# Antibody variants at the surface of a SnoaL-like domain-containing protein

The target was a SnoaL-like domain-containing protein from Alcaligenaceae: MEHHLDADMPAIHTICKDLAVRTACLVDQQNYEALVQLFTPDASLVRPGGEPLVGRAQILASYQSKPKERLTRHFVTNSVVYEADLHSARMTSYVLLWSAAADSPLEAFGRKADARQVAGQFDDYLVRTEEGWRIAQRSASFQMYRE

The starting antibody Fv, with its heavy (HC) and light (LC) chains each numbered sequentially, was: VH: QVQLQESGPGLVAPSQSLSITCTVSGFSLFFFNINWVRQPPGKGLEWLGMIWKNGAANYNSALKSRLSISKDNSKSQVFLKMNSLHTDDTARYYCARERLSGLKYWGQGTTVTVSS VL: DIVLTQSPASLSASVGETVTITCRASGNVYNRLAWYQQKQGKSPQLLVYYTDRLADGVPSRFSGSGSGTQYSLKINSLQPDDFGSYYCQHLFSPYTFGGGTKLEIK

Backbone model:
Amino acid sequence: MEHHLDADMPAIHTICKDLAVRTACLVDQQNYEALVQLFTPDASLVRPGGEPLVGRAQILASYQSKPKERLTRHFVTNSVVYEADLHSARMTSYVLLWSAAADSPLEAFGRKADARQVAGQFDDYLVRTEEGWRIAQRSASFQMYRE
Amino acid sequence: QVQLQESGPGLVAPSQSLSITCTVSGFSLFFFNINWVRQPPGKGLEWLGMIWKNGAANYNSALKSRLSISKDNSKSQVFLKMNSLHTDDTARYYCARERLSGLKYWGQGTTVTVSS
Amino acid sequence: DIVLTQSPASLSASVGETVTITCRASGNVYNRLAWYQQKQGKSPQLLVYYTDRLADGVPSRFSGSGSGTQYSLKINSLQPDDFGSYYCQHLFSPYTFGGGTKLEIK
Repeated sequence: MEHHLDADMPAIHTICKDLAVRTACLVDQQNYEALVQLFTPDASLVRPGGEPLVGRAQILASYQSKPKERLTRHFVTNSVVYEADLHSARMTSYVLLWSAAADSPLEAFGRKADARQVAGQFDDYLVRTEEGWRIAQRSASFQMYRE
Repeated sequence: QVQLQESGPGLVAPSQSLSITCTVSGFSLFFFNINWVRQPPGKGLEWLGMIWKNGAANYNSALKSRLSISKDNSKSQVFLKMNSLHTDDTARYYCARERLSGLKYWGQGTTVTVSS
Repeated sequence: DIVLTQSPASLSASVGETVTITCRASGNVYNRLAWYQQKQGKSPQLLVYYTDRLADGVPSRFSGSGSGTQYSLKINSLQPDDFGSYYCQHLFSPYTFGGGTKLEIK
């Protein structure tokens, strides 16, 4: 109880939460080469409903296969580092996903979004490497949706 | 302080079912996975399965058809059930909590003897 | 399931010696490998996680290394308290344990 609620290493908690936000930003920018550098070379990633991807090359290829004409906004919130030491951390995050077609007209309040909005979760295992902190394992899942 | 404690039946007849309860304290099952491991007398450790914090379970493939792991987060309890017992299932049964990709915290274990 | 083969199965060494125990995996476990010590009659104790990270309270004379399918635990300057059984385990679900190594002090 105590150690996962207490911020024994505040800097590590901040770095880990920043990584989750940075991955979401890079996905929305479609900068997948930079995205995979936030993972360890042998990282595993499970996307919602998908098979495990292992290694930067598989992760990169999976994201590159997404339609470029689909815009997304991943809002990462409620990140909790619930276990950490100097070398490793475990974190959960909520993710709210908005999406739209890139060719939709820009109107007064932006593009009309898809009717379906999804709330999901990241479950991350992060490790300290010689080059800094990286995600070694991510499981992404959908929790609920609205229309 | 993290603690795990197993409670089981001691002696069970062959072909019956085994039920063991792992009671935990010092942490919430909402955040942590729990593993089950057994050790037959004089033999090595055998991983049986785990329950993820989200309630999903994974099992040792050789034993999957006979195993069921569940939990009650509010009671801080994890349950192991094994059906169709054989004398080879005689072992000390442990529950353990993973910390940062290692099983850091172990219960003392409970011995289960399967004998007619 | 990935099979872990530990060697040697049994090892005798003197106080002050350095020993190495190996763990070979039948497939890549991607550094998700831990080492445990078990004294007779006791629960296992975590020594090393994620290949080379020492668990809290473990003396620095223990060290882990490896990658891919080949991993090692090294114990420098053996102490009398180091005898017992040692197990590797991978944590790339479903998990499996190695067969164990019994370390006996001469």

None of these binders was made or assayed, and all structures and binding effects are predictions.

## Loops of the two chains

The first variant combined HC lysine 53 to methionine with LC tyrosine 30 to leucine, and predicted binding was reduced. Neither it nor the starting antibody could be placed reliably on the target, so contacts offered no explanation.

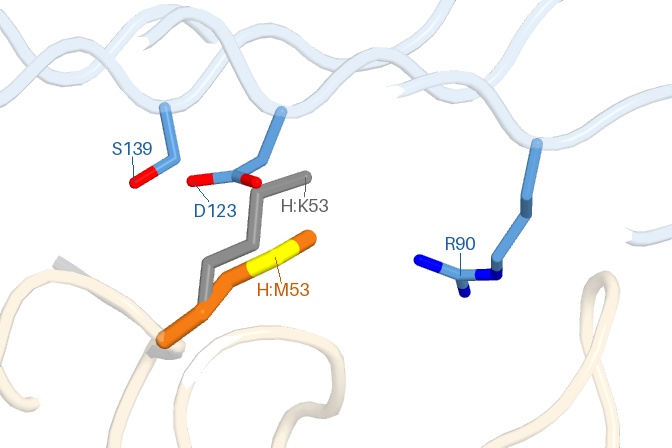
HC lysine 53 to methionine, superposed near target Arg90, Asp123 and Ser139, with the old side chain gray, the new one orange and target residues blue. In every panel, a dashed line is a polar contact in that particular model; the text counts only contacts that most of the models share.

Mutating LC arginine 53 to serine weakened the modelled interaction. A long, charged side chain became a short, polar one, but the binding mode remained uncertain.

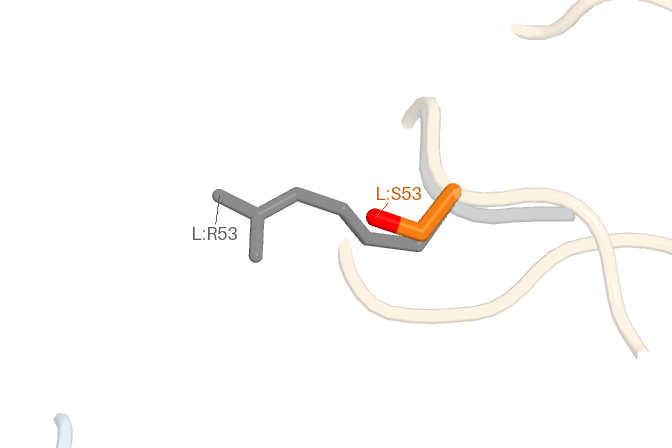
LC arginine 53 to serine, superposed, with no target residue near enough to draw.

LC tyrosine 50 to asparagine gave a poorer predicted binder. The aromatic ring may have mattered, although no dependable complex was available to show this.

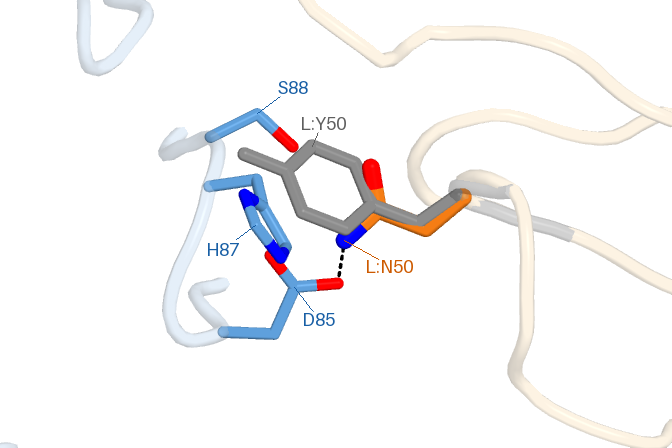
LC tyrosine 50 to asparagine, superposed near target Asp85, His87 and Ser88.

Pairing HC arginine 99 to lysine with LC tyrosine 50 to glycine reduced predicted binding. One mutation preserved a charge and the other removed a side chain, but their effects could not be separated, and the placement stayed unresolved.

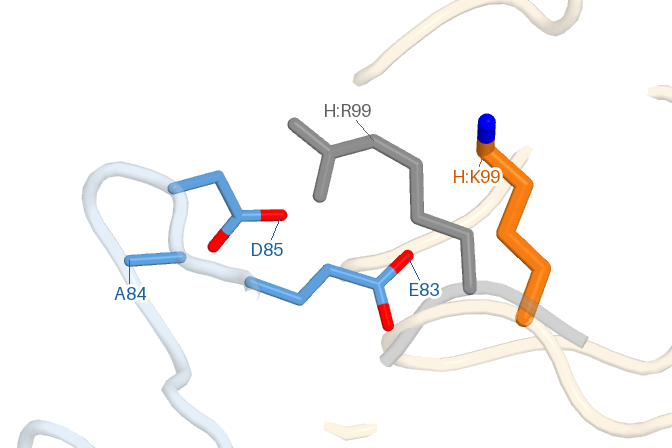
HC arginine 99 to lysine, with target Glu83, Ala84 and Asp85.

With HC serine 101 to isoleucine, the modelled interaction became weaker. This branched, hydrophobic residue in CDR-H3 produced no trustworthy contacts to interpret.

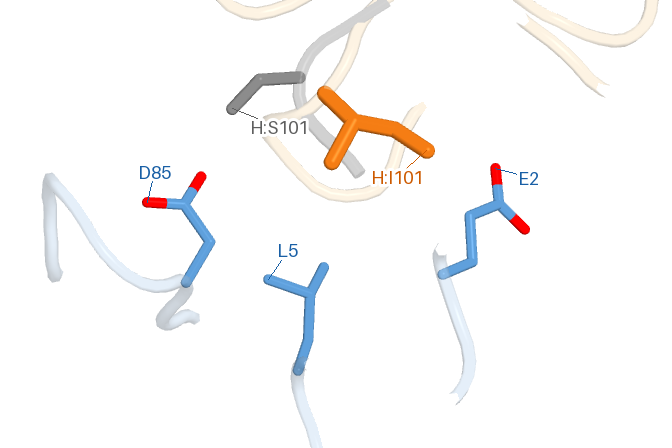
HC serine 101 to isoleucine, superposed near target Glu2, Leu5 and Asp85.

The adjacent mutation, HC leucine 100 to tyrosine, made a poorer predicted binder. The model was too uncertain to show how the larger ring fitted, and the starting antibody remained the parent sequence.

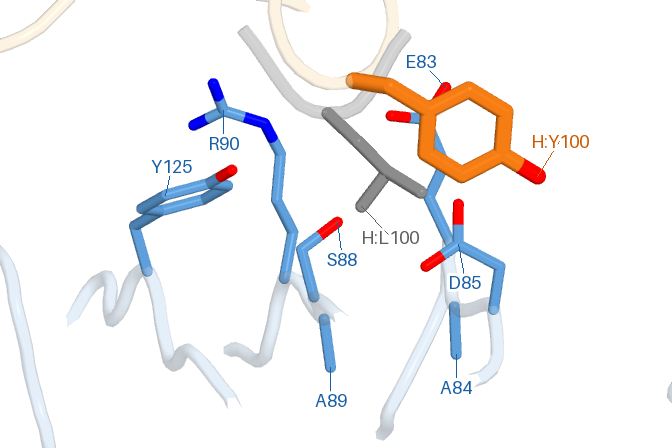
HC leucine 100 to tyrosine, with target residues including Glu83, Asp85, Arg90 and Tyr125.

HC lysine 53 to asparagine, together with HC leucine 103 to valine, improved predicted binding. The antibody now adopted a well-defined position, in which HC Asn53 of CDR-H2 formed a hydrogen bond to Asp123 on a target strand. An amide is a suitable donor for such a carboxylate. HC Val103 in CDR-H3 made no persistent target contact but could have influenced loop shape, so neither mutation could be credited alone. Both entered the parent sequence.

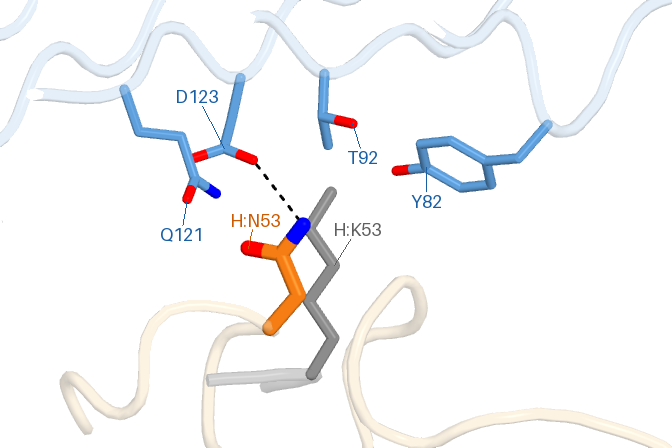
HC lysine 53 to asparagine, with target Tyr82, Thr92, Gln121 and Asp123.

## Around target Tyr82 to His87

When HC phenylalanine 32 to asparagine was combined with LC tyrosine 30 to phenylalanine, predicted binding was greatly reduced. In the parent sequence, HC Phe32 of CDR-H1 lay against target Tyr82 and Glu83, while LC Tyr30 of CDR-L1 rested on target Asp42 and Val54. The variant had no reliable binding mode. Losing the HC ring was a larger chemical change than losing the LC hydroxyl, but either could have contributed.

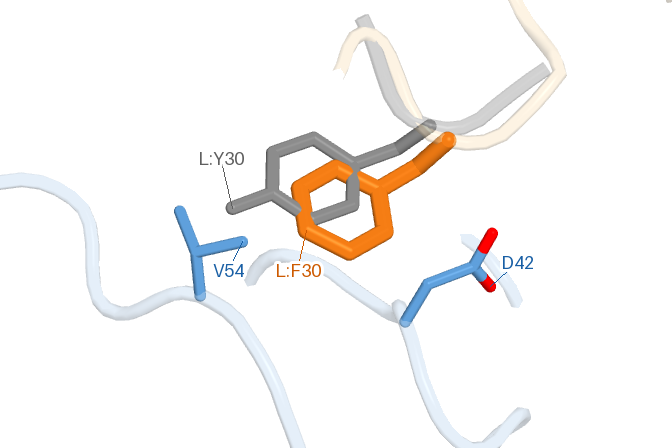
LC tyrosine 30 to phenylalanine, superposed near target Asp42 and Val54.

LC arginine 53 to histidine strengthened the modelled interaction and was carried forward. Both side chains at this CDR-L2 position packed against His87 in a target loop, so no new partner explained the gain. A compact ring may have matched the target imidazole better than the flexible arginine did, while offering more surface than the serine tried earlier.

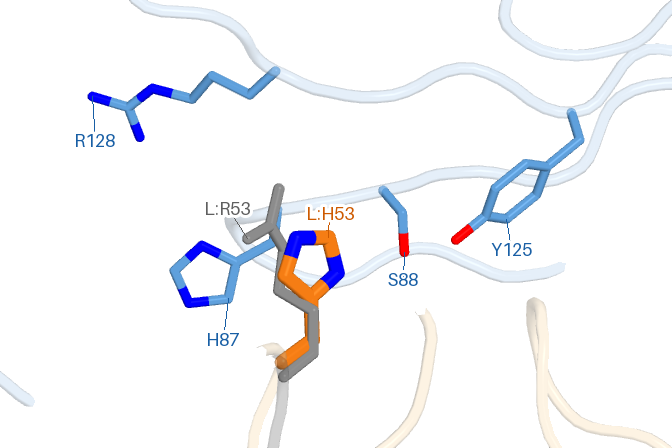
LC arginine 53 to histidine, with target His87, Ser88, Tyr125 and Arg128.

The framework mutation LC tyrosine 49 to phenylalanine yielded a much poorer predicted binder. The tyrosine had formed a hydrogen bond to target Asp85, and without its hydroxyl the antibody could no longer be positioned with confidence. Since the ring was retained, a polar group appeared to be important beside this carboxylate.

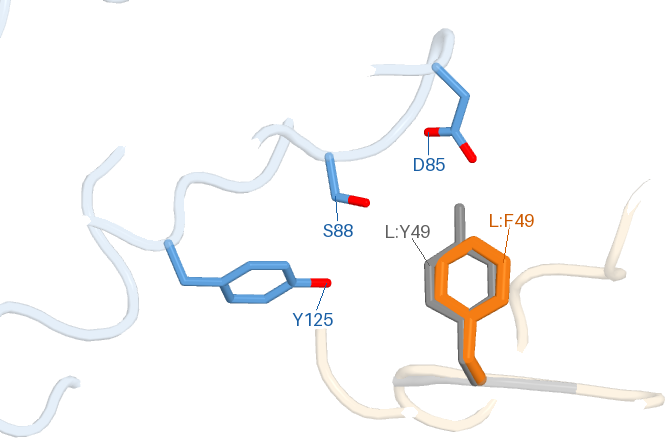
LC tyrosine 49 to phenylalanine, superposed near target Asp85, Ser88 and Tyr125.

## CDR-H3 and the target strands

Changing HC arginine 97 to tyrosine made the modelled interaction far weaker. The arginine had formed a salt bridge with target Glu83, whereas the variant lacked a credible placement. A neutral ring could not reproduce that charge pairing, which probably helped anchor the loop.

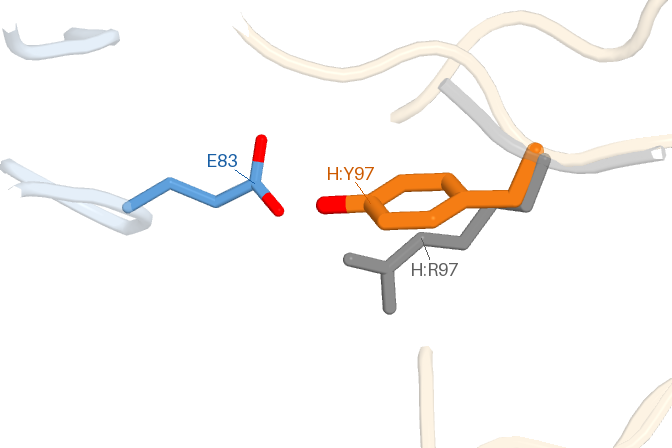
HC arginine 97 to tyrosine, superposed near target Glu83.

Changing HC serine 101 to methionine made the modelled interaction far stronger, and this variant became the parent sequence. Both residues lay against target Tyr125. Elsewhere, HC Phe30 gained packing with target Tyr94, while HC Leu100 lost its packing with target Asp85. The long, pliable methionine may have covered the Tyr125 ring more fully. Isoleucine had not helped here, suggesting that shape mattered beyond hydrophobicity, although it was tried in a different background.

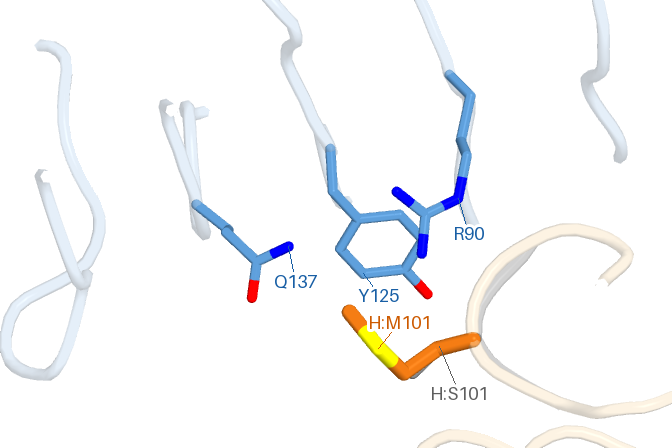
HC serine 101 to methionine, with target Arg90, Tyr125 and Gln137.

## The LC surface and CDR-H2

LC tyrosine 30 to leucine, this time alone, gave a better predicted binder and was retained. Leucine kept the contact with target Val54, a natural aliphatic partner. Meanwhile, LC Asn31 gained a hydrogen bond to target Asp42, LC Arg32 came to rest against target Gln137, and HC Leu100 recovered its contact with target Asp85. The smaller side chain may have let CDR-L1 settle closer. Its appearance in the first variant, alongside another mutation and in a poorly placed antibody, had not revealed this benefit.

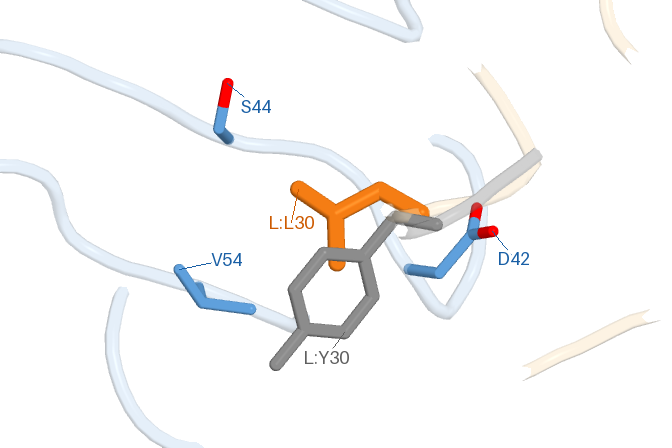
LC tyrosine 30 to leucine, with target Asp42, Ser44 and Val54.

After LC histidine 53 to threonine, predicted binding was sharply reduced. Threonine did not maintain the contact with target His87, and the hydrogen bond from LC Asn31 to target Asp42 also disappeared. Together with the serine variant, this suggested that short side chains could not span the gap to the target.

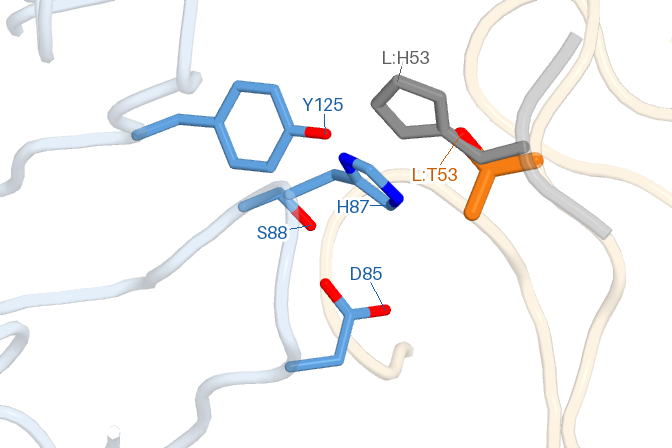
LC histidine 53 to threonine, with target Asp85, His87, Ser88 and Tyr125.

LC tyrosine 49 to histidine left predicted binding essentially unchanged, and the parent sequence kept tyrosine. The hydrogen bond to target Asp85 gave way to glancing contacts with target Asp85, Ser88 and Tyr125. That particular bond therefore seemed dispensable. A polar ring may have been tolerated where the nonpolar phenylalanine was not, although the contacts did not settle the difference.

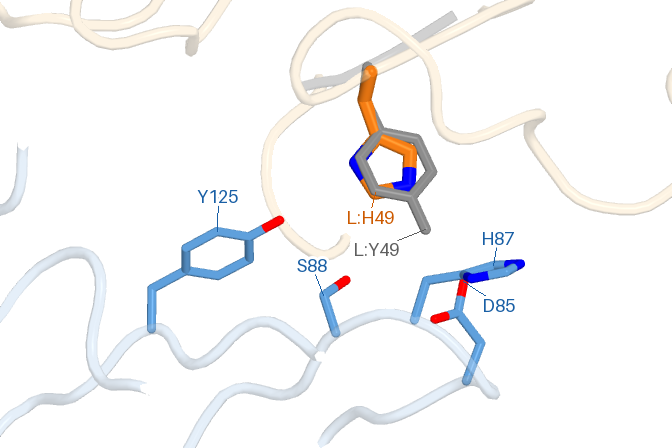
LC tyrosine 49 to histidine, with target Asp85, His87, Ser88 and Tyr125.

HC tryptophan 52 to glutamine produced a comparable predicted binder and was not adopted. The CDR-H2 tryptophan had only grazed target Gln137, and glutamine made no lasting contact, consistent with a position that contributed little.

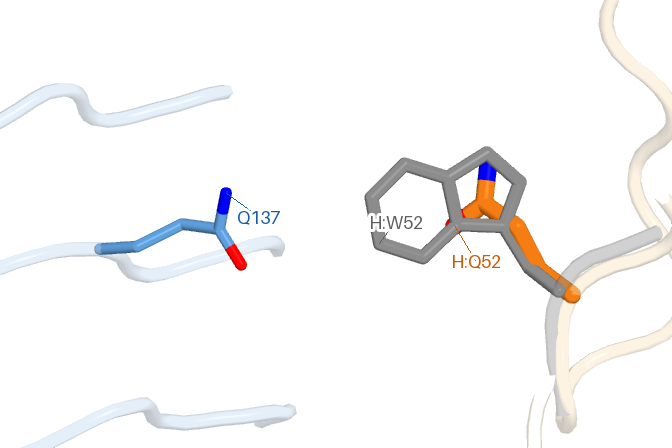
HC tryptophan 52 to glutamine, with target Gln137.

## The interface as a whole

The best design was a far better predicted binder than the starting antibody and had a confidently modelled interface. It carried HC Asn53, Met101 and Val103, together with LC Leu30 and His53.

Its sequence was: VH: QVQLQESGPGLVAPSQSLSITCTVSGFSLFFFNINWVRQPPGKGLEWLGMIWNNGAANYNSALKSRLSISKDNSKSQVFLKMNSLHTDDTARYYCARERLMGVKYWGQGTTVTVSS VL: DIVLTQSPASLSASVGETVTITCRASGNVLNRLAWYQQKQGKSPQLLVYYTDHLADGVPSRFSGSGSGTQYSLKINSLQPDDFGSYYCQHLFSPYTFGGGTKLEIK

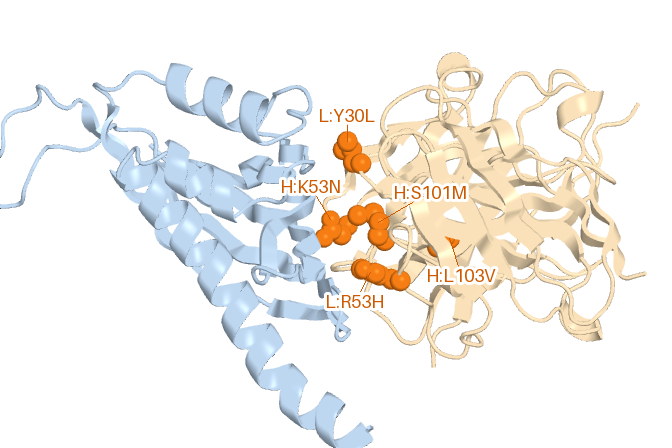
The final complex, with the target pale blue, the binder pale orange and side chains that differ from the start shown as orange spheres.

The predictions favored charge complementarity along the target strands. HC Arg97 and Arg99 formed salt bridges with target Glu83, HC Glu98 paired with target Arg90, and the backbone of HC Leu100 hydrogen-bonded to both target residues. Further hydrogen bonds linked HC Asn53 to target Asp123, LC Asn31 to target Asp42, and LC Arg32 to target Ser44 and the Ala136 backbone.

Aromatic side chains supplied much of the packing. HC Phe31 and Phe32 met target Tyr82, LC Tyr50 covered target Tyr125 and Val127, and LC Phe92 met target Val54. The single mutations favored a flexible hydrophobic residue at HC 101 against target Tyr125, leucine at LC 30 against target Val54, histidine at LC 53 against target His87, and a polar ring at LC 49 beside target Asp85. HC 52 tolerated the loss of its large ring.

The predictions argued most clearly against replacing HC Arg97 with a neutral ring, placing phenylalanine at LC 49, or using a small side chain at LC 53. Less direct evidence also favored keeping the rings at HC 32 and LC 50 and the leucine at HC 100.